Side-chain swaps in a minibinder against a PBP domain-containing protein

The target is a PBP domain-containing protein from Pseudomonadota, possibly one domain of it: MRIFLTFWVFFTLAFADSAFARTVYVIANPSIQVSKLTQDELEKIYLLRQPYWPDGRAIVPVNREASSDLREFFSNLVLKQSMRSLSNYWDQMHFRGKSPPVVQGSNESVIAFVRKIPGAIGYVEELANLDGVKVMAELP

The starting design is a helical minibinder of 85 residues: SSDDEEEREEFRRALRRFAERLERAEAEGESDAAIEEIVRRLRRFLRAAEGSDSPDVREVVEILLGFEGPVATLIFTIERLIRSA

Folding the sequences together gives this model.
Amino acid sequence: MRIFLTFWVFFTLAFADSAFARTVYVIANPSIQVSKLTQDELEKIYLLRQPYWPDGRAIVPVNREASSDLREFFSNLVLKQSMRSLSNYWDQMHFRGKSPPVVQGSNESVIAFVRKIPGAIGYVEELANLDGVKVMAELP
Amino acid sequence: SSDDEEEREEFRRALRRFAERLERAEAEGESDAAIEEIVRRLRRFLRAAEGSDSPDVREVVEILLGFEGPVATLIFTIERLIRSA
């Protein structure tokens, strides 16, 4: 009995380590003078609670499409809310005249948007062709 | 490079015409079907430009073909891209 309990604990820790093999890169327009972002800062940005960079430029957050596994991963990790709770939040923001983050349907289009649009920030799961963008965080 | 600049200017001008047409359609309360037709023409134009020799044109095509959301946000995105060029 005691041997099975200790083996079970080690087994669960090994699975936990495997669950974090995925890396998500938070990228931003190179004109942004912030070098690093915390998960708490990312939460504020994506909930539209922090609308400006320190230099006063508007933050333009980019989400992937609603069906994206990447968006679900980012939302669970950073926003720490159910998709149902977030849906209610965006409805409330809509009634207040605020638009949710811009949606881009691929890694390539997120990178292109962030490269081109001053103040833009997004997230991608692969580092293909990051010339002209700035990596602000690696998640988890 | 002067050929690339000419192509970029023509592309930007076409995008401006699409944005203005969409703005007018929204302001005048045109039907969803009429707005959808304008968006469909825009997407055809963008697909024809995917093979452009201009990196700037290809990047804008990538952004606009990858865009999802309401027409008002699409118009705003086009205007940002024109201003950035």

The target's site combines a loop running from V102 to G105, a helical face bearing S109, A112, F113, R115 and K116, and nearby V60, I117 and P118. At the start, binder helix 3 lays E59, E62 and I63 against that helical face. Binder I63, G66 and E68 form backbone hydrogen bonds with the target loop, while R80 and L81 of binder helix 4 meet target I117.

All structures and binding outcomes here are computed, with nothing measured. Each variant is made from the best design so far and compared with it, and every swap is in the binder.

1. What does E62N, in helix 3, do? Result: The variant ranks far lower and is dropped. Binder E62 lies against target E108, S109 and A112, but with asparagine the model finds no reliable placement for the binder. The swap shortens the side chain and removes its charge, though without dependable new contacts the cause remains open.

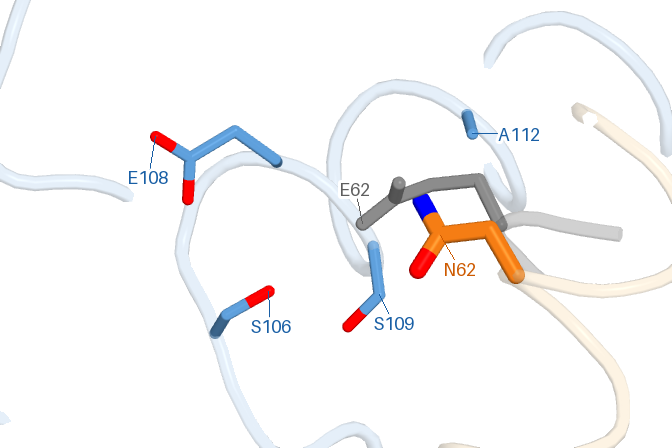
E62N beside target S106, E108, S109 and A112, with the old side chain gray, the new one orange and target residues blue. Only one of the repeated predictions is pictured each time, with dashes for its possible hydrogen bonds; the text counts only contacts that most of the models share.

2. How does E59D, in the same helix, fare? Result: Computed binding goes up, and this becomes the best design so far. Like glutamate, aspartate forms a salt bridge with target R115 and rests against target A112 and K116. A side chain one carbon shorter may hold the same charge in place with less loss of flexibility, but the contacts themselves show no difference.

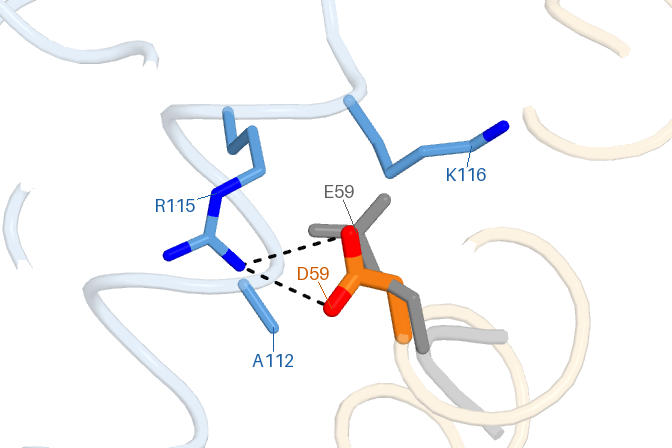
E59D with target A112, R115 and K116.

3. What comes of D4S/A72P/E79R/R80L, in helices 1 and 4? Result: The rank is about the same, and the swaps are left behind. Binder R80 reaches target V60 and I117, whereas the shorter leucine meets only I117. The other swapped positions have no lasting contact before or after, so the reach to target V60 appears dispensable.

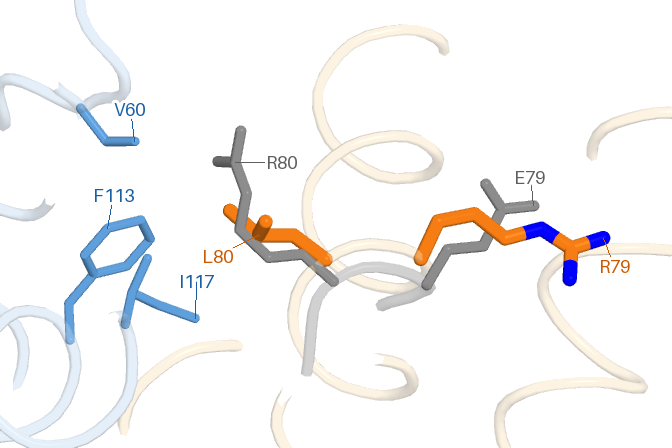
R80L and E79R, shown with target V60, F113 and I117.

4. What if helix 3 takes E62H? Result: The modelled interface deteriorates sharply, and the swap is discarded. Where glutamate sits against target E108, S109 and A112, histidine only grazes target Q104, S109 and A112. Its rigid ring may fit this helical surface less easily than a flexible chain does.

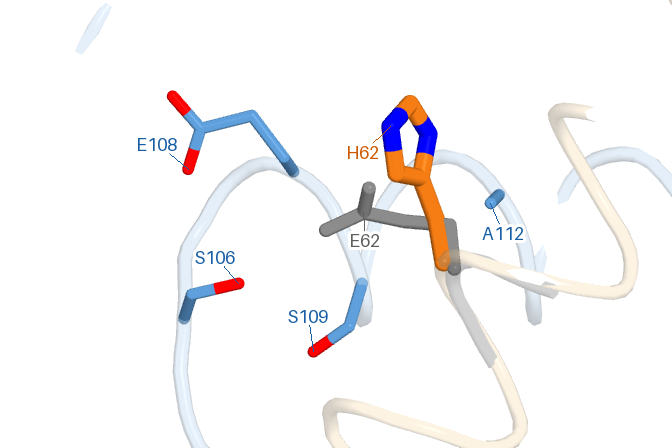
E62H beside target S106, E108, S109 and A112.

5. Where does E20R/E62A/E68R/F76Q leave the design? Result: It ranks higher, and all four swaps are carried forward. In the binder loop after helix 3, R68 keeps the backbone hydrogen bond and packing with target V103 and adds contact with target G105. Binder A62 just brushes target Q104, E108, S109 and A112, and positions 20 and 76 make no steady contact. Alanine is small and favors helices, which may explain why it is accommodated where asparagine and histidine are not. No single swap can be credited with the gain.

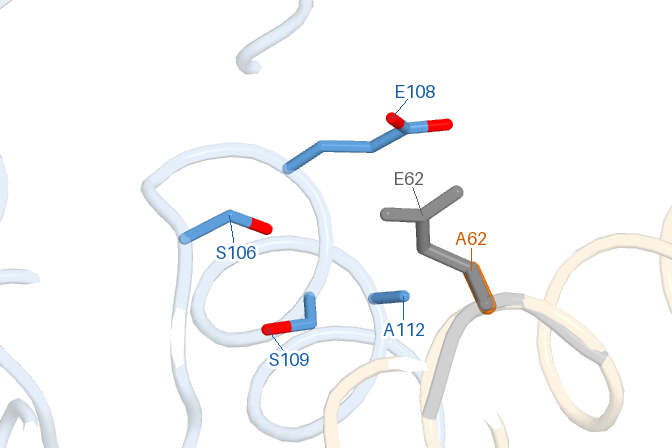
E62A with target S106, E108, S109 and A112.

6. What is the effect of A48S/T73K, in helices 2 and 4? Result: Computed binding holds level, and neither swap is kept. The long lysine comes lightly against target S99 and P100, where threonine has no regular contact, but so glancing a touch seems to add little. Binder position 48 stays out of the interface.

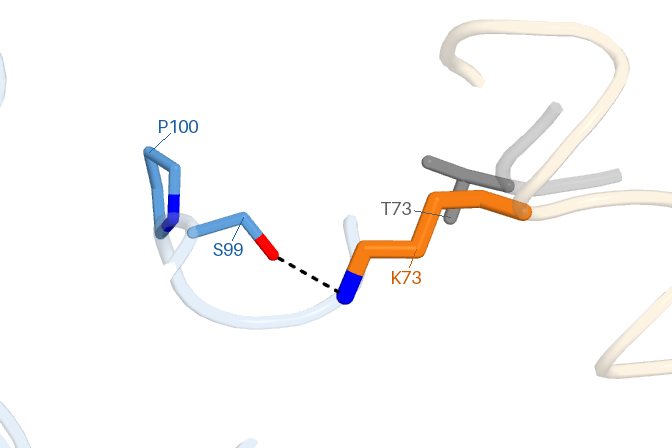
T73K near target S99 and P100.

7. How does E30A/R43E/V57I/R68E compare? Result: It ranks about the same, so the best design so far stands. Of these positions, only 68 engages the target. Glutamate there gives up target G105 but retains the packing and backbone hydrogen bond with target V103. A bond between backbones needs no particular side-chain charge, which probably explains why the reversal is tolerated.

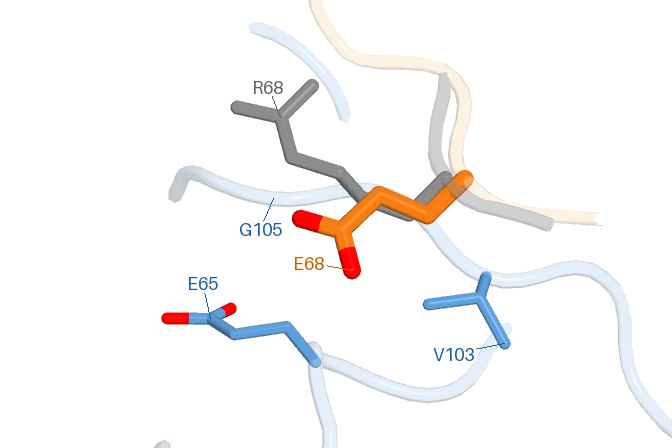
R68E with target E65, V103 and G105.

8. What happens with F11V/L81I, in helices 1 and 4? Result: The modelled interface improves, making this the best design so far. Binder L81 rests on target I117, while isoleucine only skims target K116 and I117, and position 11 has no steady contact either way. The new contacts arise elsewhere: binder D59 settles against target R115, binder V60 meets target K116, and binder S84 hydrogen-bonds to that same lysine. Reshaping these hydrophobic side chains may adjust how the helices sit, but the two swaps cannot be separated.

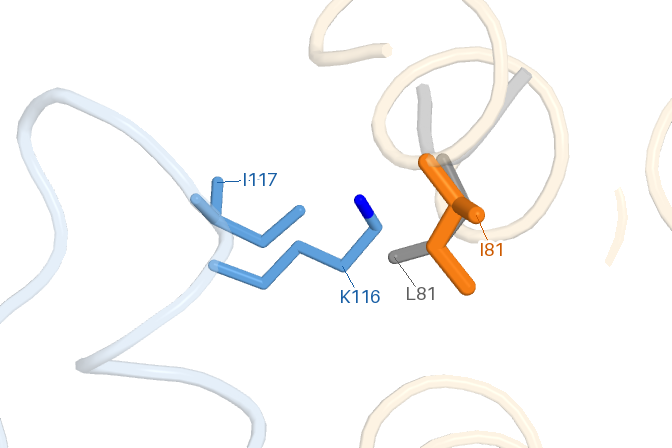
L81I beside target K116 and I117.

9. What does I63F, in helix 3, bring? Result: By the model, the variant is far less likely to bind, so isoleucine stays. Phenylalanine preserves the backbone hydrogen bond to target Q104 and the contacts with target A112, F113 and K116, and it also reaches target I117. Around it, target K116 gains contact with binder D59 but loses binder V60 and the hydrogen bond from binder S84. The larger ring plausibly crowds this patch and disturbs the neighboring fit.

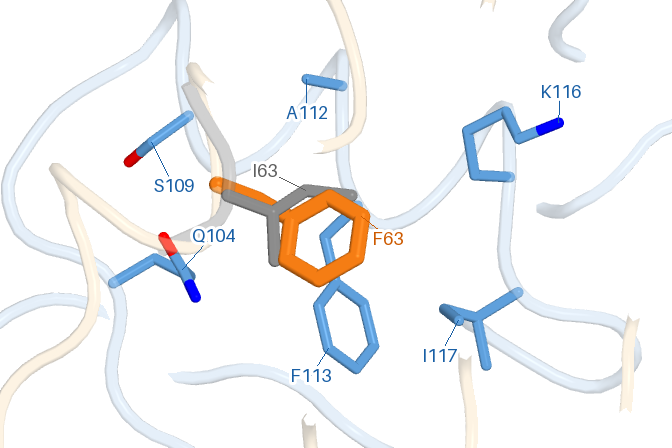
I63F among target Q104, S109, A112, F113, K116 and I117.

10. How does the design respond to R80K, in helix 4? Result: Its rank hardly moves, and arginine is retained. Lysine lies against target V60 and I117 just as arginine does. Both have a long hydrocarbon stem, which is presumably what these nonpolar target residues make use of.

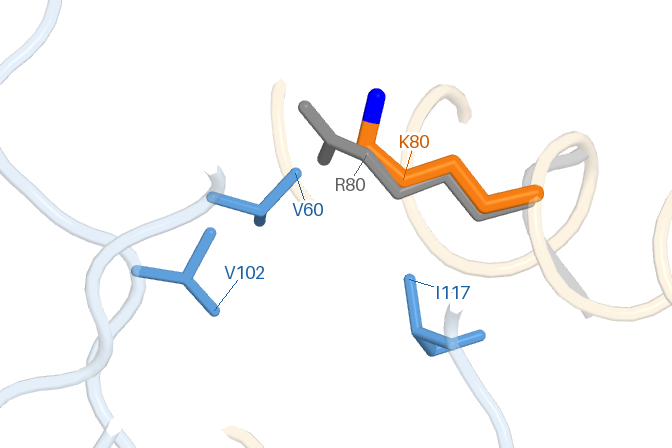
R80K with target V60, V102 and I117.

11. What follows from I63S/R80V, in helices 3 and 4? Result: Computed binding goes down steeply, and the pair is dropped. Binder S63 keeps the backbone bond to target Q104, still touches target F113 and adds a hydrogen bond to its backbone, but loses target A112 and K116. Binder V80 holds target I117 and loses target V60. Elsewhere, binder F67 gains a backbone bond to target Q104, while binder S84 loses its bond to target K116. Since variant 3 loses target V60 without harm, the missing hydrophobic bulk at 63 is the likelier cause.

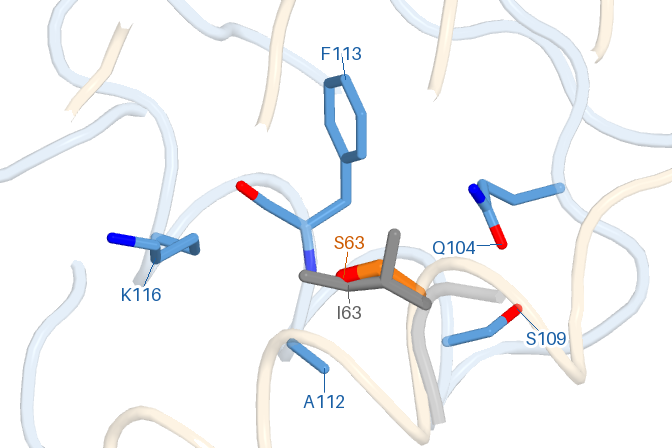
I63S among target Q104, S109, A112, F113 and K116.

12. How does D56N/D59L/R68V/T77V turn out? Result: It ranks far lower and is set aside. In helix 3, binder D56 and D59 form salt bridges with target K116 and R115, respectively. Neutral N56 makes only faint contact with that lysine, and L59 lies against target A112, R115 and K116 with no charge to pair. Binder V68 keeps its hold on target V103 but loses G105, and V77 trades light contact with target V102 and F113 for firmer packing against F113. The lost salt bridges are the most plausible explanation, though neither is tested alone.

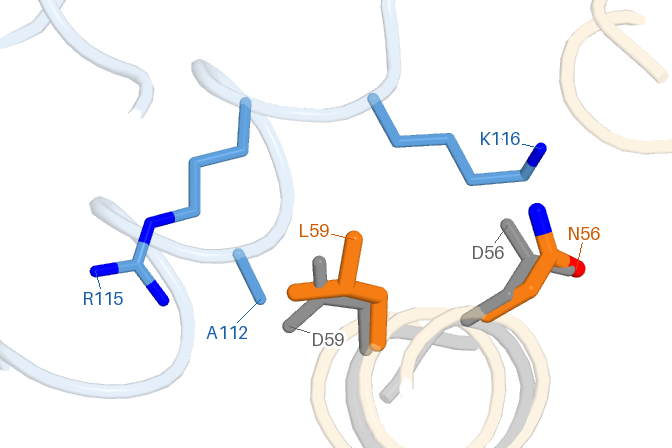
D59L and D56N with target A112, R115 and K116.

13. What about F67A/A85V, in the loop after helix 3 and at the chain's end? Result: The modelled interface is about as good as before, and the swaps are not adopted. Old and new side chains alike sit at the fringe, position 67 by target Q104 and V103, and position 85 by target K116. The aromatic ring at 67 therefore seems to contribute little in this design.

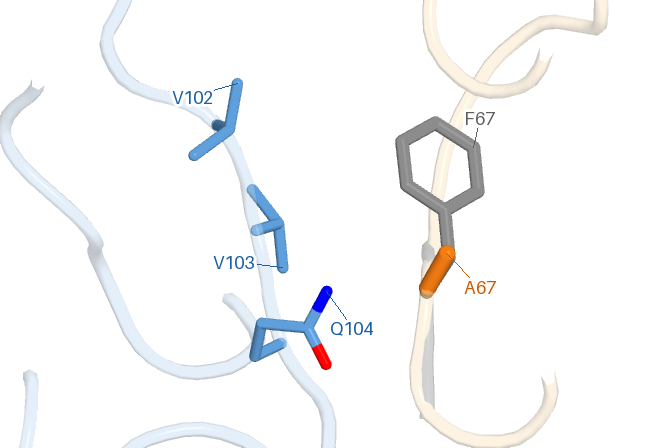
F67A beside target V102, V103 and Q104.

14. Where does R58Q/R68E/R80L/S84A land? Result: It is roughly level with the best design so far, which stays. Binder E68 loses target G105 but keeps the packing and backbone bond with V103, and binder L80 loses target V60 but keeps I117. Binder A84 replaces the hydrogen bond to target K116 with simple packing, while position 58 has no steady contact. This suggests that the serine hydroxyl is optional.

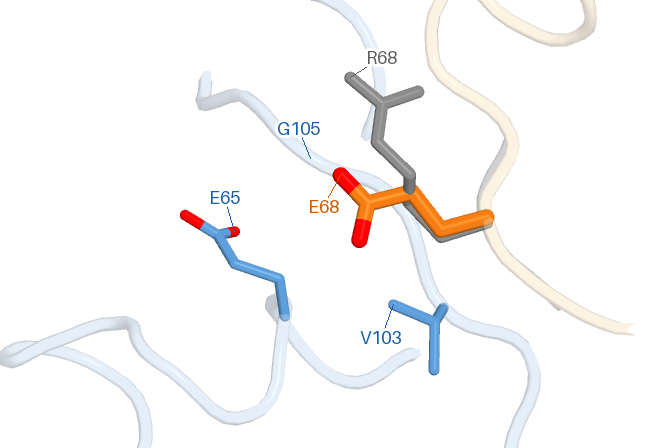
R68E shown against target E65, V103 and G105.

15. What does D56E/I63D/F67L/I81E do? Result: The design is much less likely to bind, by the model, and none of the swaps is kept. Beforehand, binder D56 pairs with target K116, binder I63 nestles against target A112, F113 and K116, and binder F67 and I81 make light contacts. The variant has no trustworthy bound arrangement to compare. Placing a carboxylate on the nonpolar patch at position 63 is probably costly, although the other swaps may share the blame.

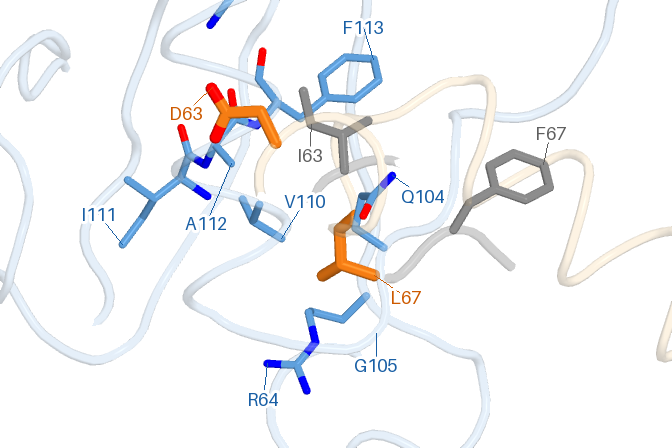
I63D and F67L, with the variant laid onto the earlier design's pose, near target residues including Q104, G105, A112, F113 and K116.

16. How does R80L fare on its own? Result: Computed binding is essentially unchanged, and R80 remains. Leucine keeps contact with target I117 and gives up target V60, and the hydrogen bond from binder S84 to target K116 also disappears. Neither lost interaction appears essential.

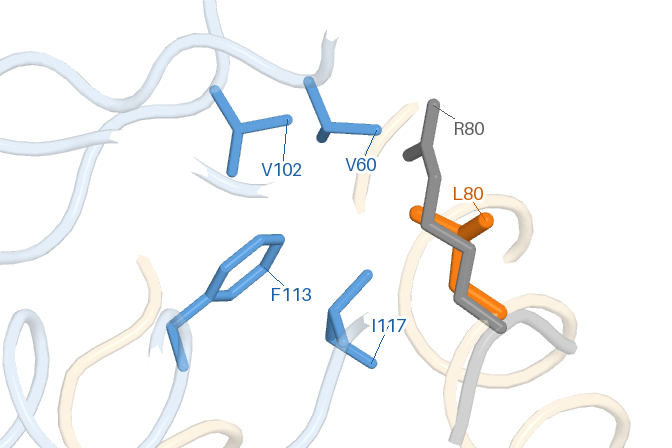
R80L with target V60, V102, F113 and I117.

17. What happens when the binder loop takes R68K? Result: The variant ranks about the same and is not carried forward. Lysine reproduces arginine's backbone hydrogen bond to target V103 and its contacts with target V103 and G105, as expected of another long, positive side chain.

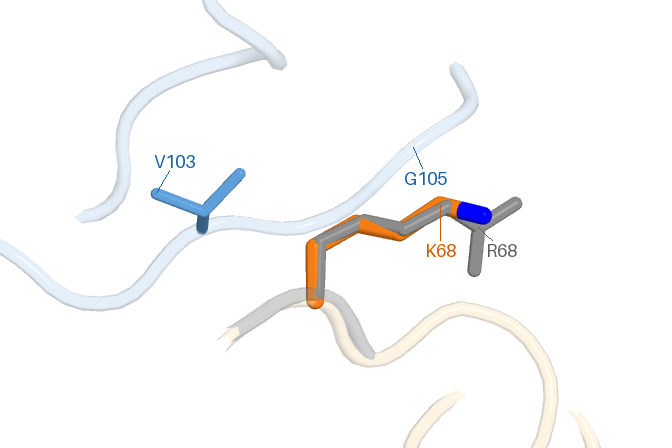
R68K beside target V103 and G105.

18. What is the outcome of G66H, at the end of helix 3? Result: By the model, binding is about as likely as before, and glycine stays. Histidine maintains the backbone hydrogen bond with target G105 and adds contact with target S106 and S109, while binder S84 loses its bond to target K116. There seems to be room for a side chain here, with no net benefit from this one.

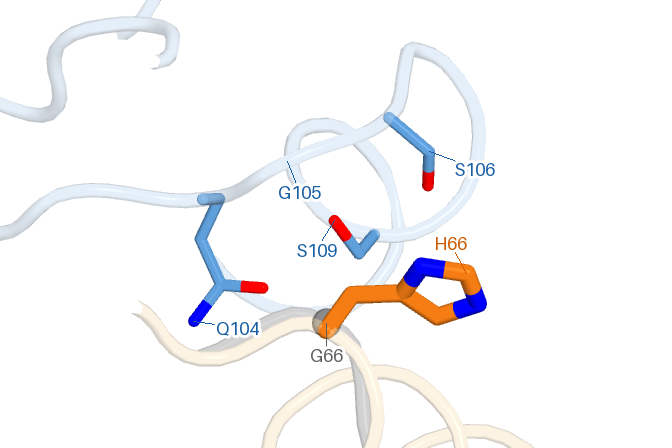
G66H with target Q104, G105, S106 and S109.

The overall best design is variant 8, which carries F11V/E20R/E59D/E62A/E68R/F76Q/L81I. It ranks far higher than the start, and its interface is predicted with confidence. Its sequence is: SSDDEEEREEVRRALRRFARRLERAEAEGESDAAIEEIVRRLRRFLRAAEGSDSPDVRDVVAILLGFRGPVATLIQTIERIIRSA

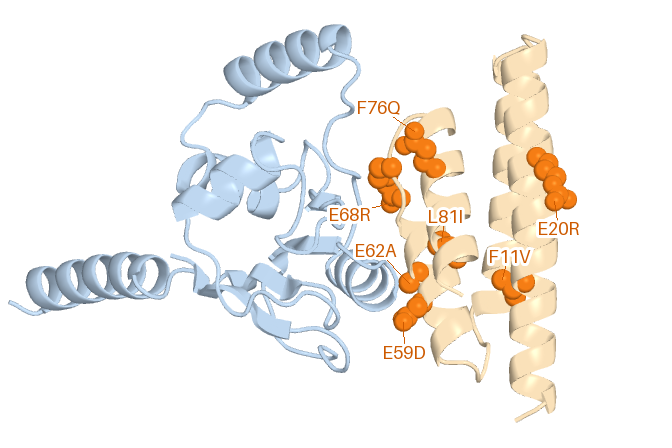
The whole final complex, with the target pale blue, the binder pale orange and side chains that differ from the start as orange spheres.

What does this target want from a binder? The predictions favor a medium-sized hydrophobic side chain at binder position 63, set against target A112, F113 and K116. Isoleucine serves best among those tried: phenylalanine ranks far lower, as do variants containing serine or aspartate. Beside it, they favor acidic residues at binder 56 and 59 to pair with target K116 and R115, with aspartate ahead of glutamate at 59. Neutralizing both is best avoided. At binder 62, alanine and glutamate are accommodated, while asparagine and histidine are strongly disfavored.

Along the target loop, the modelled interface rests on backbone hydrogen bonds from binder 63, 66 and 68 to target Q104, G105 and V103, respectively. Side chains are freer at the latter two positions, with glycine or histidine accepted at 66 and arginine, lysine or glutamate at 68. In helix 4, arginine, lysine or leucine at binder 80 can cover target I117, and the hydrogen bond from binder S84 appears expendable. Binder V11 and I81 are favored as a pair, possibly for how they seat the helices. Extra contacts at the rim bring little predicted gain, so the hydrophobic fit at 63 and the neighboring salt bridges come first.